# Side-chain requirements of a minibinder for ferrous iron transport protein A

A protein surface that mixes nonpolar patches with charged side chains poses a chemical problem: a binder must cover the former without stripping water from charges it cannot satisfy. Ferrous iron transport protein A from Prosthecochloris presented such a surface to a 91-residue minibinder, which approached it mainly through its second and third helices.

Target sequence: MKLLSTLCNGETGIISQFIPPHKPIQAYGKQARARHRLTAQRMRENGFTEGEKITMLQNEGAGPLVIRINTRQTVLVRSVAEQIVVQSPDKTGNRR

Starting binder: MSIIEKLEKIMEKLKKLIDYIETYKLSFKEEYKLAAELERIKEILEKLEKEIEEDDEELKETLEEARFVLDDAAIVLATSGGAEGEDFPNQ

Backbone model:
């Protein structure tokens, strides 16, 4: 399993889960933890859902990333890509 | 400028950026520039975190609020771009 932020140019990954961008603050930060959990849900509502295929178009190791998701291209802040876990798709021969 | 004032200015700037992103159709160049600016703001928040005392719960809560607004801006930017069905010229 690897982060979207680690895909090389041309590489494809399938969204498998989301991880928090920052560790939750303990009991005194209950509101912060609730907001954190909602971040993943907001990504899902905006098209970043488990099972979606992402192709890395531009990743220079630092700075913003350029990806294709579904049928669109967009620029990601690297911290967003660090919250997204991807898995390798099956090798896509022309047989299936 | 105090830490709280810096955090409040950052959140105000982020909310204006969110409004801008939601109001205008952004070119790729604009999207990239804004993404880089958000990354710079993230670095500023990380430095401010180091200046906050371990027992200052109100400042920590304000910092977490600023992080949430930053995440919101980053997500809004990620979902606002791209023409459906079109690729970059090199793809």
């Amino acid at each position: 399993m690897k982060l979207l932020s680690t895909l090389c140019n041309g590489e494809t990954g399938i969204i498998s889960q989301f991880i928090p961008p920052h560790k939750p603050i303990q009991a005194y930060g209950k509101q912060a933890r609730a907001r954190h959990r909602l971040t993943a849900q907001r990504m899902r509502e905006n098209g970043f859902t488990e099972g979606e295929k992402i192709t890395m178009l531009q990743n220079e190791g630092a700075g913003p990333l350029v990806i294709r998701i579904n049928t669109r291209q967009t620029v990601l802040v690297r911290s967003v890509a660090e919250q997204i876990v991807v898995q390798s798709p099956d090798k896509t021969g022309n047989r299936r | 400028m105090s830490i709280i004032e810096k955090l409040e200015k950052i959140m105000e700037k982020l909310k204006k950026l969110i409004d801008y992103i939601e109001t205008y159709k952004l070119s790729f160049k604009e999207e990239y520039k804004l993404a880089a600016e958000l990354e710079r703001i993230k670095e500023i928040l990380e430095k401010l975190e180091k200046e906050i005392e371990e027992d200052d719960e109100e400042l920590k809560e304000t910092l977490e609020e600023a992080r949430f607004v930053l995440d919101d801006a980053a997500i809004v930017l990620a979902t606002s771009g791209g023409a459906e069905g079109e690729d970059f010229p090199n793809q």

All structures, and all judgments of whether binding rose, fell or held, came from computation rather than measurement. Each variant was made from and compared with the parent sequence, the most favorable design up to that point. Substitutions always refer to the binder.

## Helix 2 and the target's loops

Glu39Arg/Glu57Arg/Glu61Asp was predicted to impair binding severely. In helix 2, Glu39 had lain against the target's Gly63, Pro64 and Val77 and hydrogen-bonded to the backbone of Arg78. Arginine kept none of this, and the binder's Tyr32 and Ala36 lost contacts too. In helix 3, position 57 stayed unengaged and Asp61 only grazed the target's Tyr28. Losing Glu39 was the likeliest cause, although it was not tested alone.

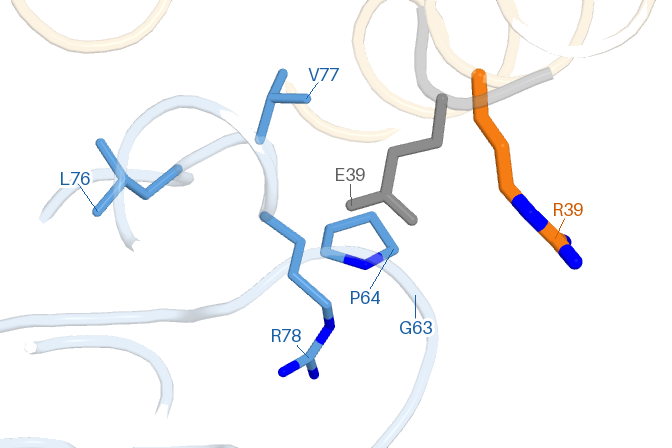
Glu39Arg near the target's Gly63, Pro64, Val77 and Arg78, with the old side chain gray, the new one orange and target residues blue. Only one of the repeated predictions is pictured each time, with dashes for its possible hydrogen bonds; the discussion ignores those that don't recur across predictions.

Ala35Lys/Leu38Ile/Asp71Ser was also expected to be a much weaker binder. Ala35 and Leu38 had rested on the target's Pro64 and Val77, respectively, while Asp71 in helix 3 had been marginal. The variant could not be placed reliably on the target. A long, charged lysine may have fitted poorly into alanine's nonpolar niche, but the three effects could not be separated.

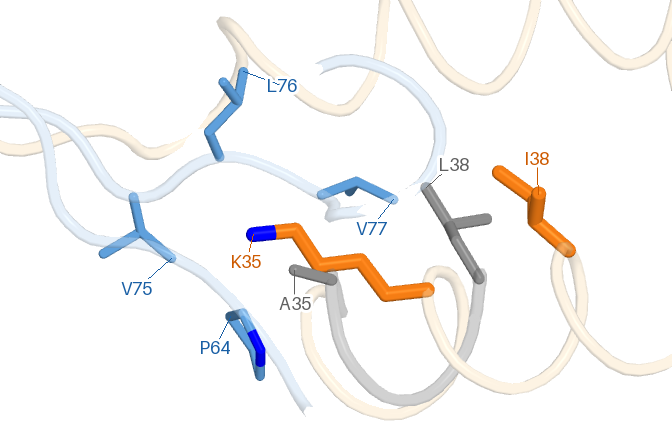
Ala35Lys and Leu38Ile beside the target's Pro64, Val75 and Val77.

Lys42Glu was predicted to improve binding. Lysine had simply leaned against the target's Ser79, whereas glutamate hydrogen-bonded to it. The binder's Tyr32 also gained the target's Val75, and its Phe68 reached the target's Leu38. An acid plausibly suited this arginine-rich surface better than another positive charge. The variant became the parent sequence.

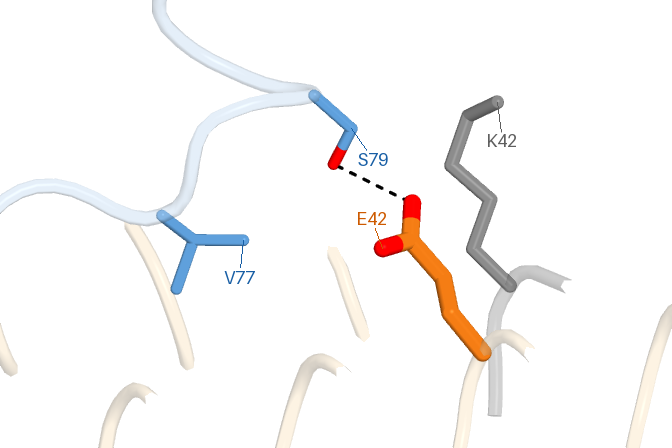
Lys42Glu with the target's Val77 and Ser79.

## The central faces of helices 2 and 3

Asp71Glu was expected to leave binding about the same. In the new parent sequence, Asp71 hydrogen-bonded to the target's Gln83; the longer acid merely brushed Gln83 and Pro21. Gains elsewhere, including a salt bridge from the binder's Glu22 to the target's Arg42, may have offset this and other losses. Aspartate was retained.

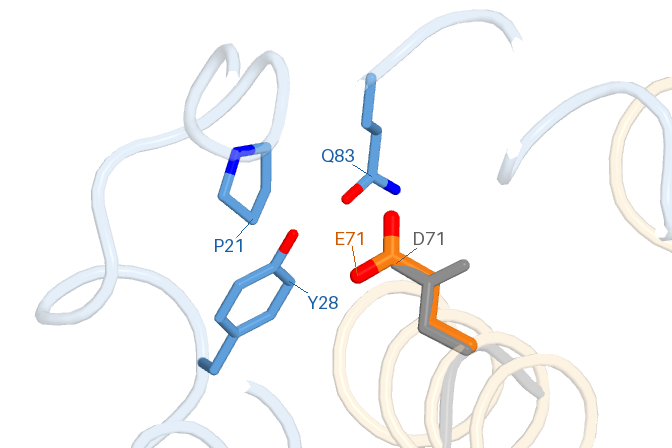
Asp71Glu near the target's Pro21, Tyr28 and Gln83, with the old binder overlaid on the new pose.

Asp71Thr was expected to give a stronger binder. Threonine also gave up the hydrogen bond, making only light contact with the target's Thr39, Val80 and Gln83, while the binder's Glu64 reached the target's Ile25. These contacts did not readily explain the gain; a small neutral side chain may have cost less to shield from water than either acid. Thr71 joined Glu42 in the parent sequence.

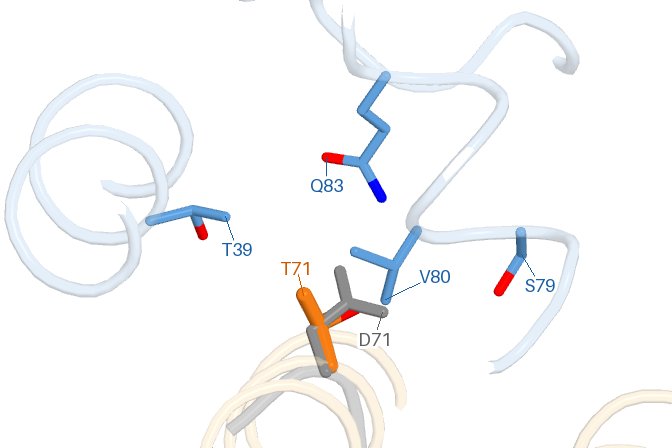
Asp71Thr among the target's Thr39, Val80 and Gln83.

Ala36Gln made little difference to predicted binding and was not kept. Glutamine covered the target's Pro64 more fully than alanine had, while the binder's Glu64 left the target's Ile25. This helix 2 position apparently had room for a larger side chain without needing one.

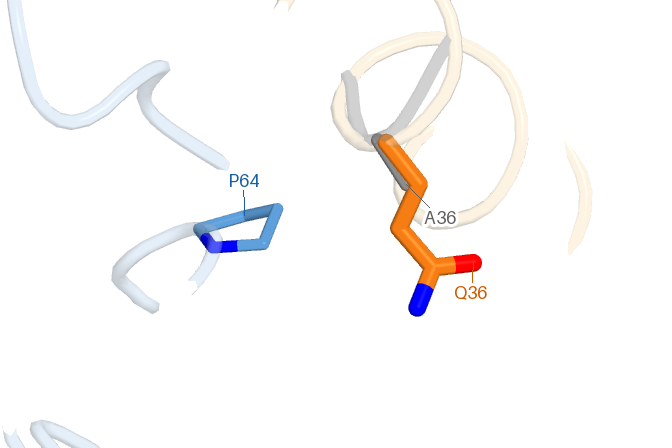
Ala36Gln next to the target's Pro64.

Ile75Thr was expected to hurt. In helix 3, isoleucine had spanned the target's Arg42, Met43 and Asn46. Threonine kept Arg42 and Met43 but exchanged Asn46 for Thr39, and the binder's Thr79 lost its hydrogen bond to Asn46. A smaller, more polar side chain probably covered the methionine and the arginine's aliphatic stem less well.

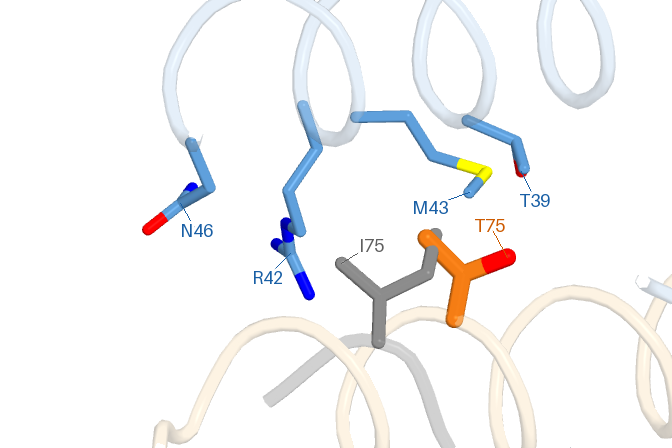
Ile75Thr facing the target's Thr39, Arg42, Met43 and Asn46.

Glu57Asn/Ala74Glu/Thr79Ile was predicted to preserve binding and was not adopted. Asn57 lost glutamate's contact with the target's Tyr28, Glu74 added Val80 to the existing contact with Val77, and Ile79 stayed against Asn46 without threonine's hydrogen bond. The target's Arg35 switched salt-bridge partners from the binder's Glu61 to Glu64, but also came near the like charge of the binder's Arg67. Gains and losses may have cancelled.

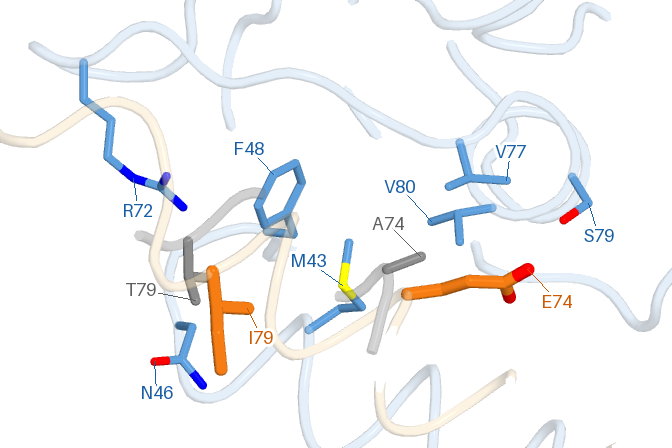
Thr79Ile and Ala74Glu with the target's Asn46, Val77 and Val80.

Asp72Leu was expected neither to help nor to hurt, and was set aside. Aspartate's salt bridge to the target's Arg42 gave way to a glancing leucine contact. The ion pair evidently contributed little, perhaps because water competed for both charges.

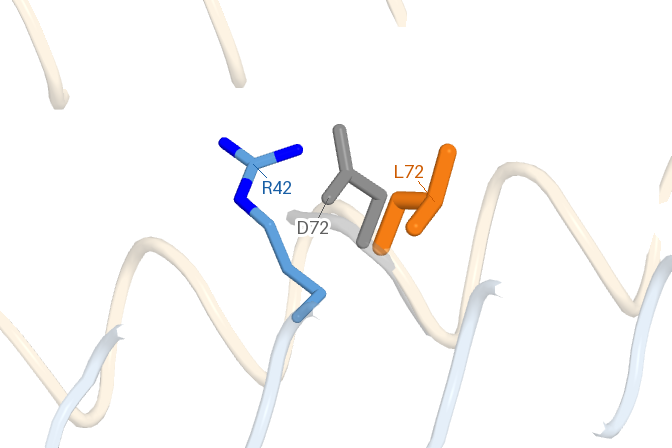
Asp72Leu opposite the target's Arg42.

## Both helices and the far ends of helix 3

Glu39His/Glu65Arg/Phe68Met was predicted to impair binding greatly. His39 reproduced glutamate's contacts, including the hydrogen bond to the target's Arg78 backbone, but lacked its negative charge. Arg65 lost a faint contact with the target's Arg35, and Met68 kept Arg35 but not the target's Leu38. The binder's Glu61 also lost its salt bridge to Arg35. The more positive binder may have suited this basic surface poorly, though no single substitution could be blamed.

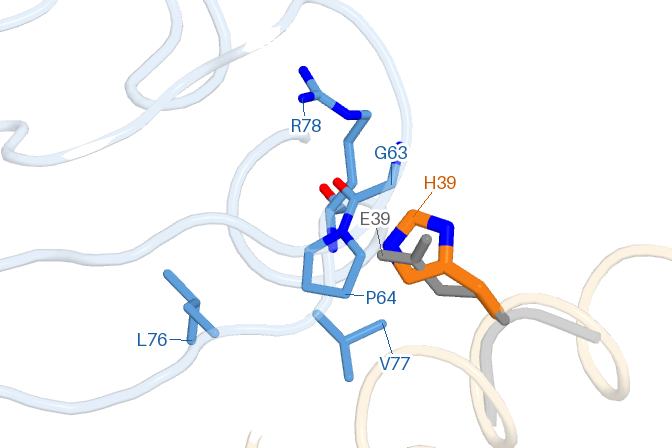
Glu39His against the target's Gly63, Pro64, Val77 and Arg78.

Lys60Ile left predicted binding essentially unchanged and was not carried forward. This helix 3 lysine had made no lasting contact, and isoleucine only skimmed the target's Ile25, probably too lightly to bury useful surface.

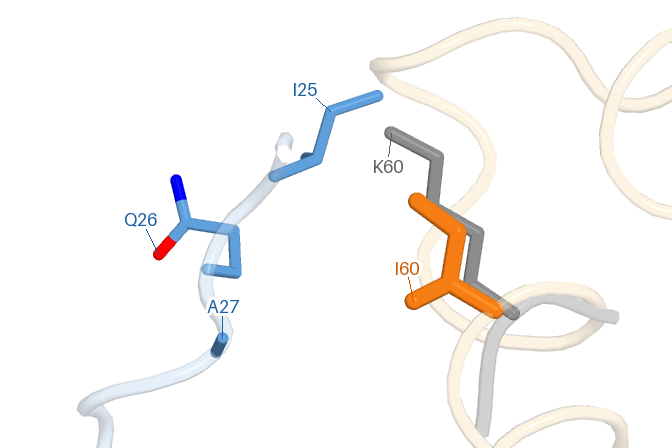
Lys60Ile near the target's Ile25, Gln26 and Ala27.

Glu39Val/Phe68Glu/Thr79Asp was expected to hurt badly. Val39 still met the target's Gly63 and Pro64 but lost Val77 and the hydrogen bond to Arg78. Glu68 and Asp79 formed salt bridges with the target's Arg35 and Arg72, respectively, at the expense of contact with its Leu38 and the hydrogen bond to its Asn46. The binder also moved on the target. Added ion pairs apparently could not make up for the lost fit.

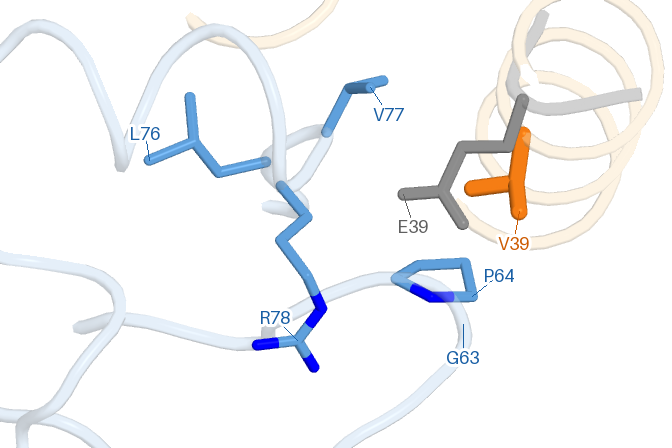
Glu39Val with the target's Gly63, Pro64, Val77 and Arg78.

Thr79Leu was expected to be a weaker binder. Leucine lost the hydrogen bond to the target's Asn46, though it still touched that residue, reached Phe48 and made a backbone hydrogen bond to Arg72. The lost bond might not have been the whole cause, since Ile79 had lacked it too and was tolerated alongside other substitutions. The β-branched shape shared by threonine and isoleucine may have mattered.

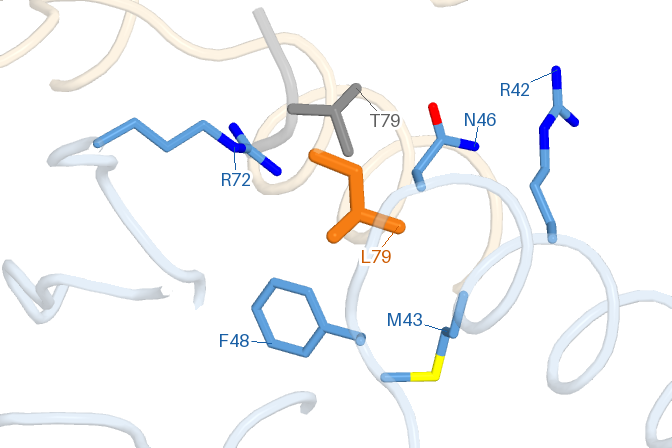
Thr79Leu beside the target's Asn46, Phe48 and Arg72.

## The rims of the interface

Leu63Asn had no appreciable effect on predicted binding, and leucine stayed. The helix 3 leucine had lain against the target's Ile25, which asparagine did not engage, suggesting that this nonpolar contact was dispensable.

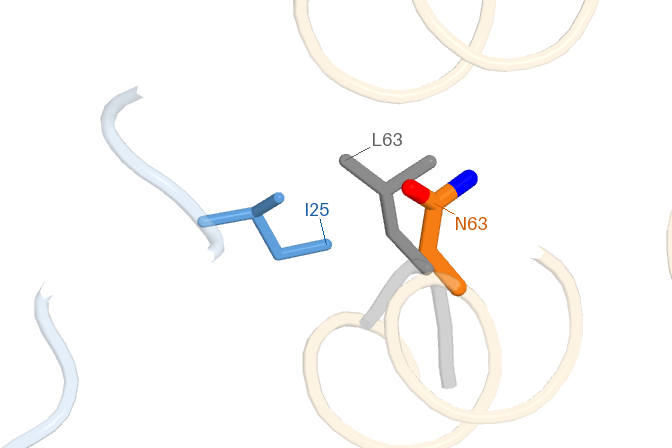
Leu63Asn near the target's Ile25.

Lys60Arg was likewise predicted to be neutral and was not retained. Arginine made slight contact with the target's Ile25 and Tyr28, where lysine had made none that persisted. The binder's Glu64 lost the target's Ile25, as it had with Ile60, again without evident cost.

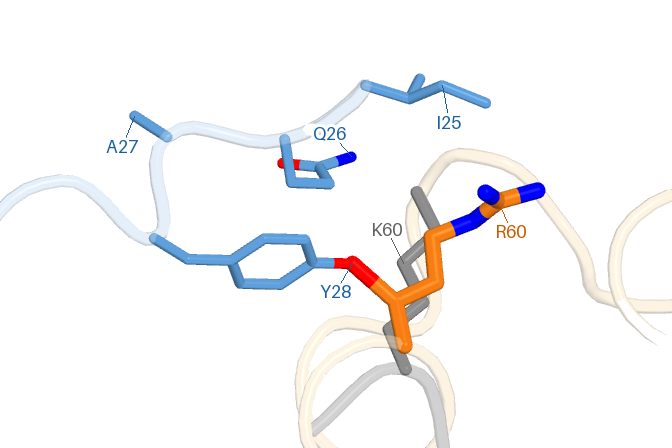
Lys60Arg alongside the target's Ile25 and Tyr28.

Glu31His/Arg67Val/Gly81Ser was predicted to improve binding and became the parent sequence. In helix 2, His31 kept glutamate's contact with the target's Val75 and added packing and a hydrogen bond to Thr74. In helix 3, Val67 settled against the target's Ile25 and Arg35, where arginine had only grazed Ile25. Ser81, in a loop, lost glycine's faint contacts. The binder repositioned, and its Glu42 gained a salt bridge to the target's Lys23 and a hydrogen bond to Gln26, although the salt bridge from the binder's Glu61 was lost. Better strand contact and removal of a positive charge near the target's Arg35 were both plausible contributors, but neither was isolated.

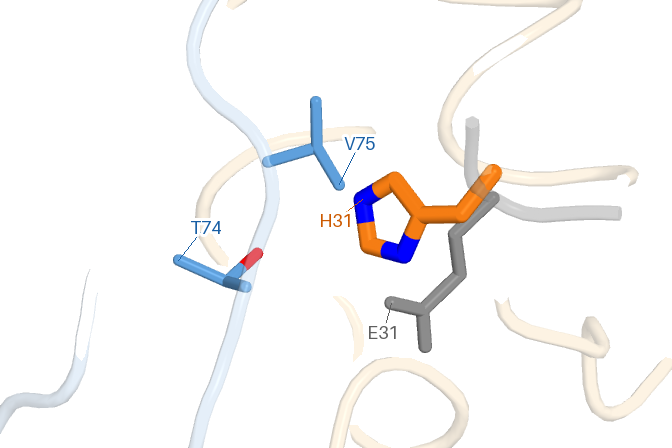
Glu31His at the target's Thr74 and Val75.

## The assembled interface

This last variant was the best overall. It carried Glu31His/Lys42Glu/Arg67Val/Asp71Thr/Gly81Ser, had a confidently modelled interface and was expected to be a much stronger binder than the starting design.

Final binder: MSIIEKLEKIMEKLKKLIDYIETYKLSFKEHYKLAAELERIEEILEKLEKEIEEDDEELKETLEEAVFVLTDAAIVLATSSGAEGEDFPNQ

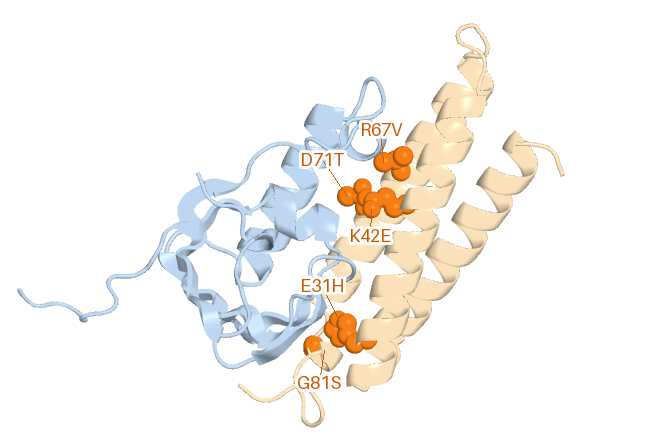
The final complex, with the target pale blue, the binder pale orange and side chains that differ from the start as orange spheres.

## What the target asked of a binder

On helix 2, the predictions favored glutamate at 42, facing the target's Ser79, Lys23 and Gln26. They also favored keeping Glu39 at the target's Arg78 backbone: every variant replacing it fared far worse, though always with accompanying substitutions. Ala35 and Leu38 supplied nonpolar cover for the target's Pro64, Val75 and Val77, and His31, supported only in combination, engaged Thr74.

On helix 3, they favored a small neutral threonine at 71, hydrophobic isoleucine at 75 over the target's Met43, and threonine rather than leucine at 79. Phe68 and Val67 lay against the target's Arg35, but neither was assessed alone. Binder positions 36, 60, 63 and 72 tolerated the replacements tried.

The predictions argued against a smaller, polar residue at 75 and, more tentatively, against positive charge at 35, 39 or near the target's Arg35. They gave no support to sacrificing close fit for extra salt bridges.